The target is a histidine triad (HIT) protein: MIRIPDCIFCLIAAGKIPAKKVYEDTNVLAFLDINPLSEGHTLVIPKTHYETISHMPEPELGGIFGIVKKLATKLKDNLRADGINIVQNNFKAAGQDIPHFHVHIIPRKTNDGILRIPLGKKAEGDTLDQTLRKLA

The starting design is an 89-residue minibinder: GLDGKFTVYQPSPLQAITFEIPVDDFKEGKTVNAPVKDDYDNVIKRLRVKIISFEVPAEDDDVKVYLVTIKIDGNTYDSYALAKKEKNQ

The binder's strands lie against a hydrophobic target patch around Ile8, Leu11 and Ile17, bordered by Asp6 and Lys16. Its loops reach the target stretch from Lys92 to Ile98. All structures and outcomes here are computed predictions, not measurements. Each step alters the best binder so far, the incumbent; substituted residues are always the binder's, and their contact partners the target's.

Ser12 grazes the target near Gly95 and Asp97. Does serine 12 to valine gain or lose affinity?

Result: It loses predicted affinity and is dropped. Val12 finds no steady partner, and binder Pro13 loses target Leu37. A branched side chain may distort this loop.

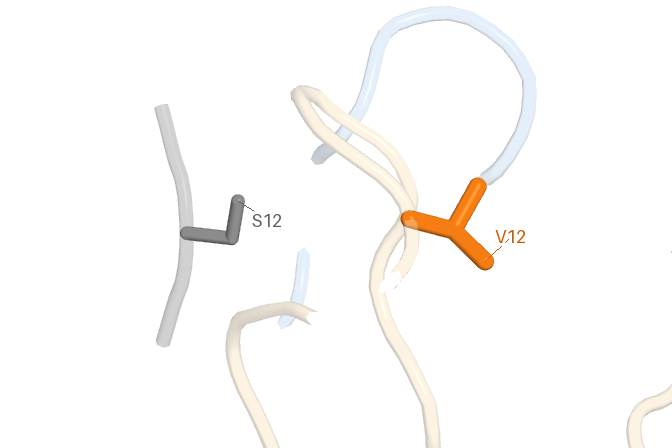
Serine 12 to valine, with the old side chain gray and the new orange; target residues, otherwise blue, are too distant to appear. These views use one predicted model apiece and draw its polar contacts as dashes; only those that persist from model to model count as bonds in the text.

Pro11 brushes target Asp33, Asp97 and Ile98, Leu14 rests on Leu115, and Asp39 on Lys92. Do proline 11 to isoleucine, leucine 14 to valine and aspartate 39 to asparagine strengthen binding?

Result: No, predicted binding stays about the same, and the incumbent stands. Ile11 meets Phe9, Leu43 and Ile98, and its backbone hydrogen-bonds to Asp97, but lighter contacts at 14 and 39 may cancel the benefit.

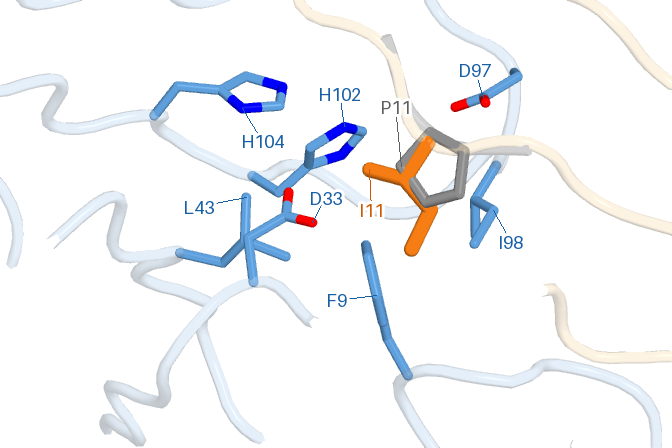
Proline 11 to isoleucine, with target Phe9, Leu43, Asp97 and Ile98.

Tyr9 lies against target Ile8 and Ile98, while Asp60 and Lys84 form salt bridges with Lys16 and Asp6. Should tyrosine 9 to valine, aspartate 60 to glutamate and lysine 84 to valine go into affinity maturation?

Result: No; they seem to undermine predicted binding severely. No reliable pose emerges. Losing an aromatic ring and a charge pair could explain this, though the effects cannot be separated.

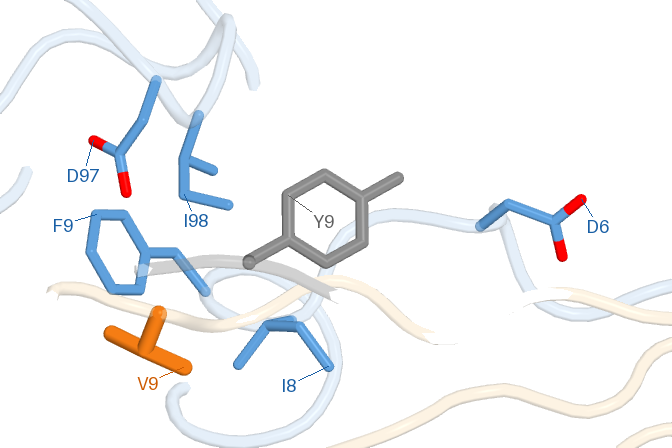
Tyrosine 9 to valine, with target Ile8, Phe9 and Ile98.

Gln10 makes a backbone hydrogen bond to target Asp97, binder Ile17 skims that residue, and Asp60 pairs with Lys16. Do glutamine 10 to methionine, isoleucine 17 to leucine and aspartate 60 to asparagine tighten the hold?

Result: Seemingly not; the modelled grip stays similar, and none is kept. The Asp97 bond and Lys16 bridge disappear, perhaps offset by Asn60 hydrogen-bonding to the backbone of target Pro5.

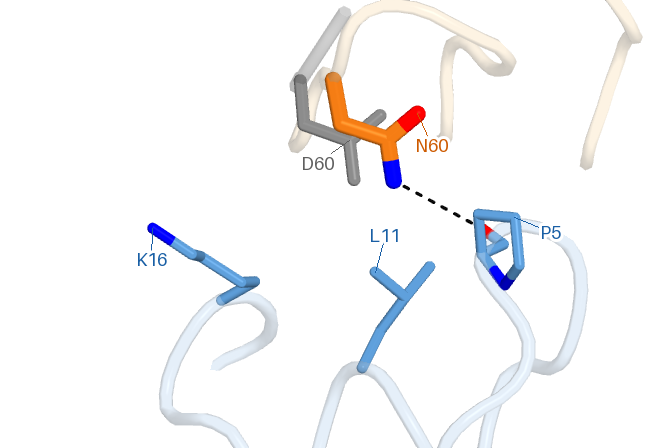
Aspartate 60 to asparagine, with target Pro5, Leu11 and Lys16.

Gln10 bonds to target Asp97, and Ala58 touches target Ile17. Is glutamine 10 to isoleucine with alanine 58 to phenylalanine an upgrade or a downgrade?

Result: Neither; the predicted move is sideways, so the incumbent stays. Phe58 reaches Leu11 and Lys16 while Ile10 lacks the backbone bond, possibly an even trade.

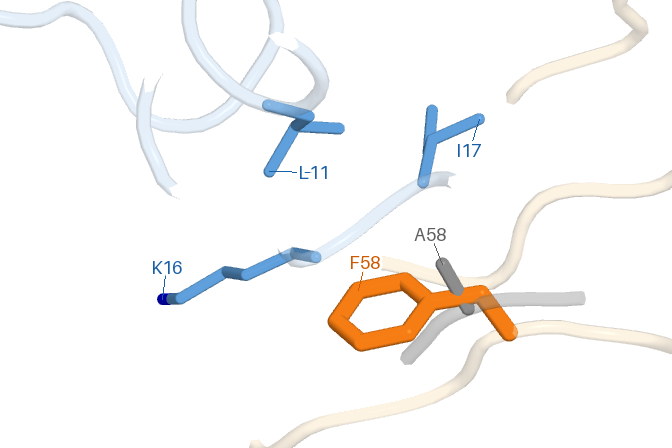
Alanine 58 to phenylalanine, with target Leu11, Lys16 and Ile17.

Asp38, in a loop, only grazes target Lys92. Does aspartate 38 to valine gain or lose affinity?

Result: It loses predicted affinity and is discarded. The pose becomes uncertain, which so faint a contact does not explain.

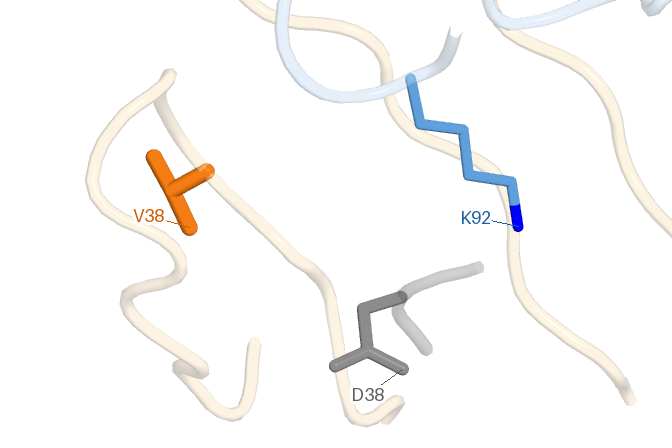
Aspartate 38 to valine, overlaid on the earlier pose beside target Lys92.

Pro13 nestles among target Leu37, Val87, His104, Ile106 and Leu115, with a backbone bond to Asn89; Thr18 touches Asp97. Do proline 13 to alanine and threonine 18 to asparagine strengthen binding?

Result: Yes, predicted binding strengthens, and both are carried forward. Ala13 retains only glancing contacts, but Asn18 adds a hydrogen bond to the Asp97 backbone. That bond, or a freer loop, may outweigh the lost packing.

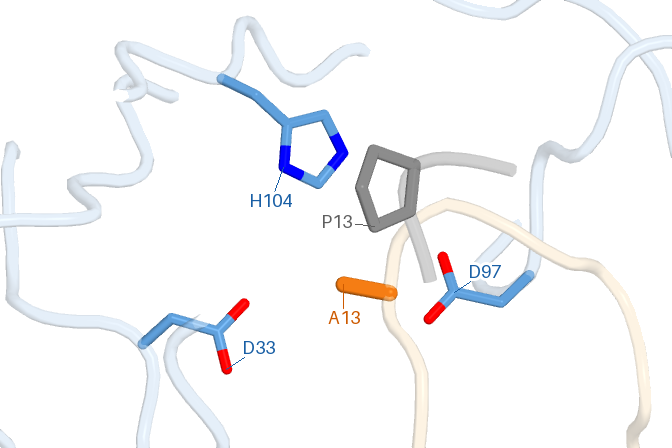
Proline 13 to alanine, with target Asp33, Asp97 and His104.

Tyr9 spans target Ile8 and Ile98, while Ser12 now has no steady partner. Should tyrosine 9 to glutamate and serine 12 to methionine go forward?

Result: No; they seem to undermine computed binding badly. The pose shifts, several strand contacts vanish, and Met12 merely brushes Leu115. Glu9 hydrogen-bonds to His104 but sits near Asp33 and Asp97, which probably repel it.

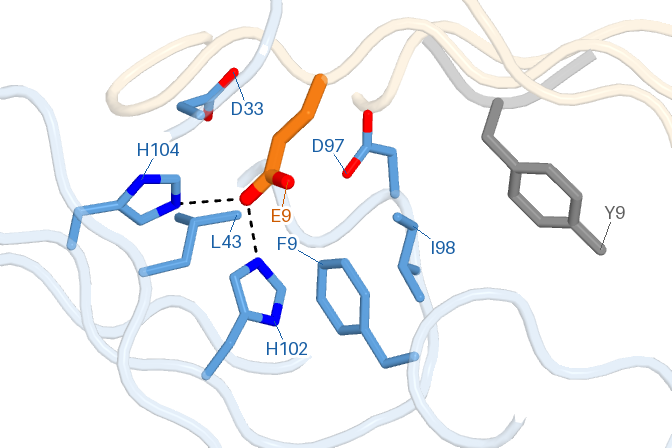
Tyrosine 9 to glutamate, with target Asp33, Asp97 and His104.

Pro11 now lightly touches target Asn35. Does the proline 11 to asparagine variant hold on more tightly?

Result: Seemingly yes, by prediction, and it becomes the incumbent. Asn11 settles against Asp97, although binder Leu14 loses Leu37, Val87 and His104. A polar, less constrained residue may fit better beside the aspartate.

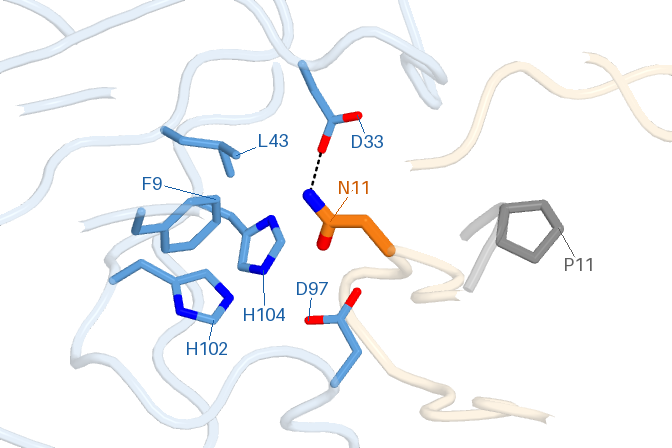
Proline 11 to asparagine, with target Asp97, His102 and His104.

Asp39 bonds to the backbone of target Lys92; Val63 touches Asp6, which Lys84 holds in a salt bridge. Are aspartate 39 to asparagine, valine 63 to phenylalanine and lysine 84 to arginine an upgrade or a downgrade?

Result: A large predicted downgrade, so none is kept. Asn39 bonds to the Ala93 backbone, Phe63 adds Leu11, and Arg84 preserves the bridge. Yet binder Asp60, Asp62 and Leu82 lose interactions, suggesting that added bulk unseats the strands.

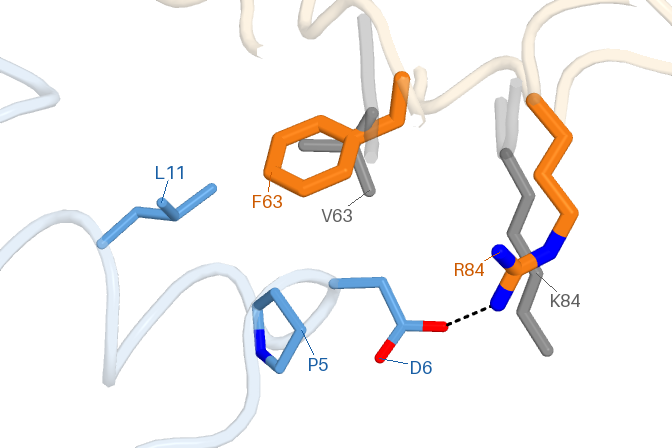
Valine 63 to phenylalanine and lysine 84 to arginine, with target Pro5, Asp6 and Leu11.

Leu14 meets target Leu115, Val63 meets Asp6, and Leu82 covers Asp6 and Ile8. Do leucine 14 to phenylalanine, valine 63 to alanine and leucine 82 to proline gain or lose affinity?

Result: They lose much predicted affinity and are rejected. Phe14 gains hydrophobic partners, but positions 63 and 82 release Asp6. Proline, lacking a backbone NH, may also disrupt its strand.

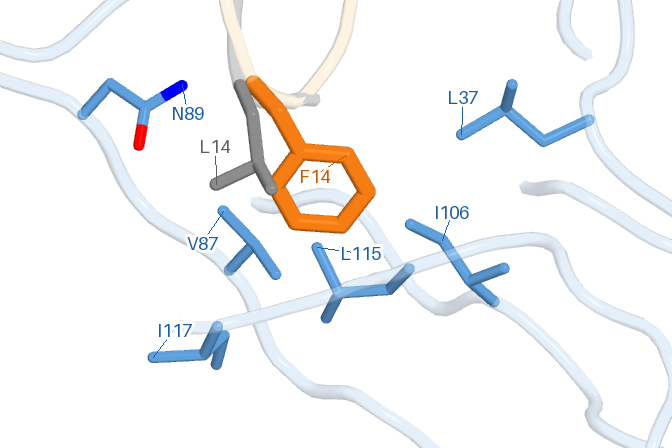
Leucine 14 to phenylalanine, with target Leu37, Val87, Ile106 and Leu115.

Gln15 skims target Gly95, binder Ile17 has no steady partner, and Ala58 now touches Lys16. Do glutamine 15 to glutamate, isoleucine 17 to leucine and alanine 58 to phenylalanine strengthen binding?

Result: Yes, modelled binding strengthens, and all three stay. Phe58 covers target Leu11, Lys16 and Ile17, and the backbones of binder Leu17 and Gln10 bond to Asp97, though Asp60 loses its bridge. Phe58 and Leu17 each appeared in neutral combinations earlier, so context probably matters.

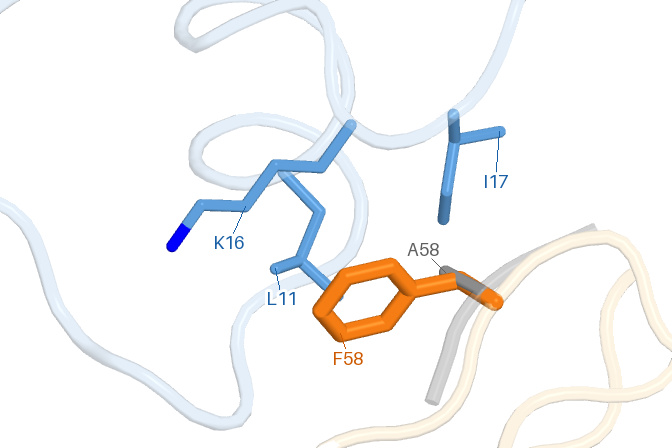
Alanine 58 to phenylalanine, with target Leu11, Lys16 and Ile17.

Leu14 rests on target Leu115, Pro57 grazes Lys16 and Pro18, and Lys85 has no lasting contact. Should leucine 14 to glycine, proline 57 to isoleucine and lysine 85 to tyrosine go forward?

Result: Yes; they seem to boost predicted binding and join the incumbent. Gly14 gives up Leu115 and Tyr85 finds no partner, but Ile57 lies against target Ile17. Isoleucine plausibly suits both its strand and this hydrophobic patch, although its contribution is not isolated.

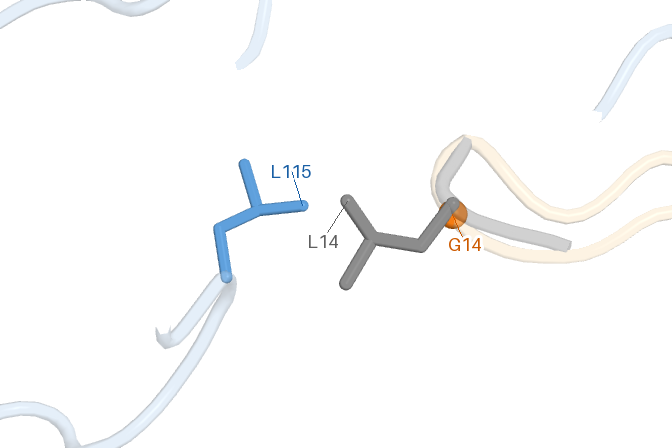
Leucine 14 to glycine, with target Leu115.

Glu15 brushes target Gly95, Leu17 now lacks steady contact, and Ile57 meets target Ile17. Do glutamate 15 to isoleucine, leucine 17 to phenylalanine and isoleucine 57 to valine tighten the hold?

Result: Seemingly not; the modelled grip loosens, and the incumbent remains. Val57 keeps its partner, Ile15 has none, and Phe17 only skims Asp97. Binder Ala16 loses Lys92, perhaps because the more hydrophobic loop rearranges.

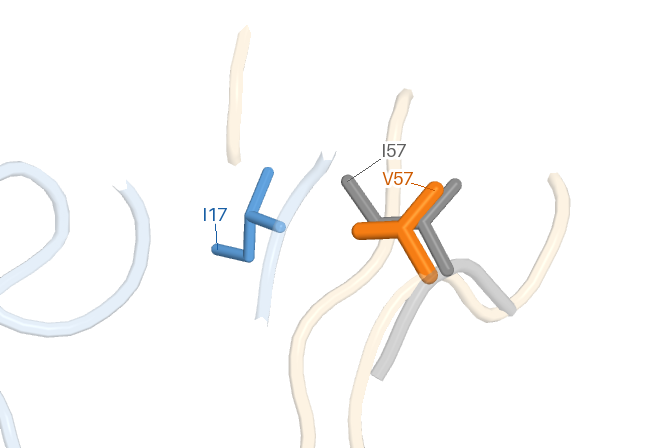
Isoleucine 57 to valine, with target Ile17.

Ser12 still lacks a steady partner. Is serine 12 to asparagine an upgrade or a downgrade?

Result: Neither; it is a predicted sideways move, and serine stays. Asn12 is equally unengaged, so this loop position seems to tolerate another small polar residue.

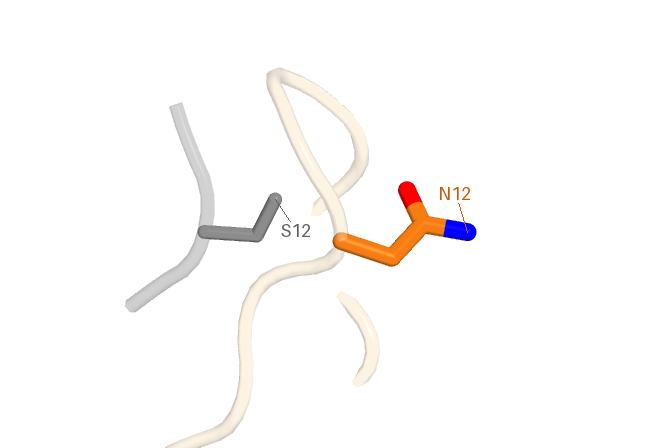
Serine 12 to asparagine, with no target residue near enough to draw.

Tyr77, on a strand, leans against target Asn35. Does tyrosine 77 to threonine gain or lose affinity?

Result: It loses a great deal of predicted affinity and is dropped. The binder can no longer be placed reliably; threonine is probably too short to replace the ring.

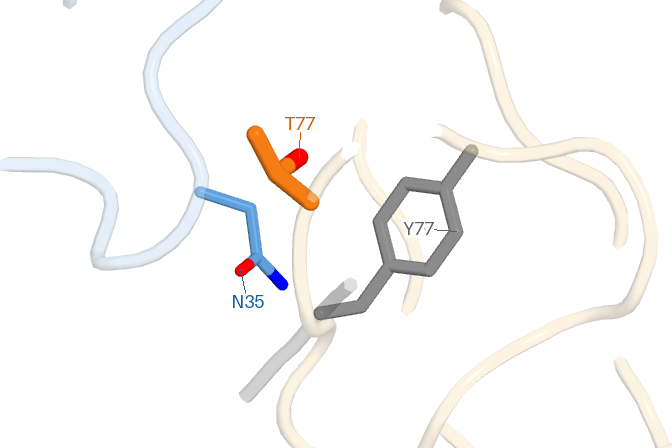
Tyrosine 77 to threonine, overlaid on the earlier pose beside target Asn35.

The best design overall is predicted to bind far better than the start, with a confidently modelled interface: GLDGKFTVYQNSAGEALNFEIPVDDFKEGKTVNAPVKDDYDNVIKRLRVKIISFEVIFEDDDVKVYLVTIKIDGNTYDSYALAKYEKNQ

It carries Asn11, Ala13, Gly14, Glu15, Leu17, Asn18, Ile57, Phe58 and Tyr85.

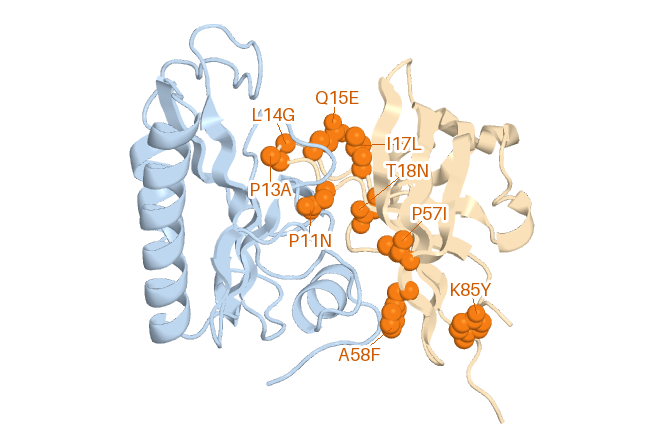
The final complex, with the target pale blue, the binder pale orange and substituted side chains as orange spheres.

What, then, does this target want? The predictions favor hydrophobic cover for its Ile8, Leu11, Ile12 and Ile17, supplied by binder Tyr9, Ile57, Phe58, Val65, Tyr80 and Leu82, along with the ring of Tyr77 against target Asn35. Around target Lys92 and Asp97, they favor small or polar binder residues: Asn11, Ala16, Asn18, Asp38 and Asp39. Binder Lys84 supplies a positive charge for target Asp6.

The predictions argue against valine at binder positions 12 or 38 and threonine at 77. Less certainly, because these substitutions came in groups, they also disfavor a small or acidic residue at 9, large hydrophobic replacements at 15 and 17, resizing Val63, proline at 82 and replacing Lys84.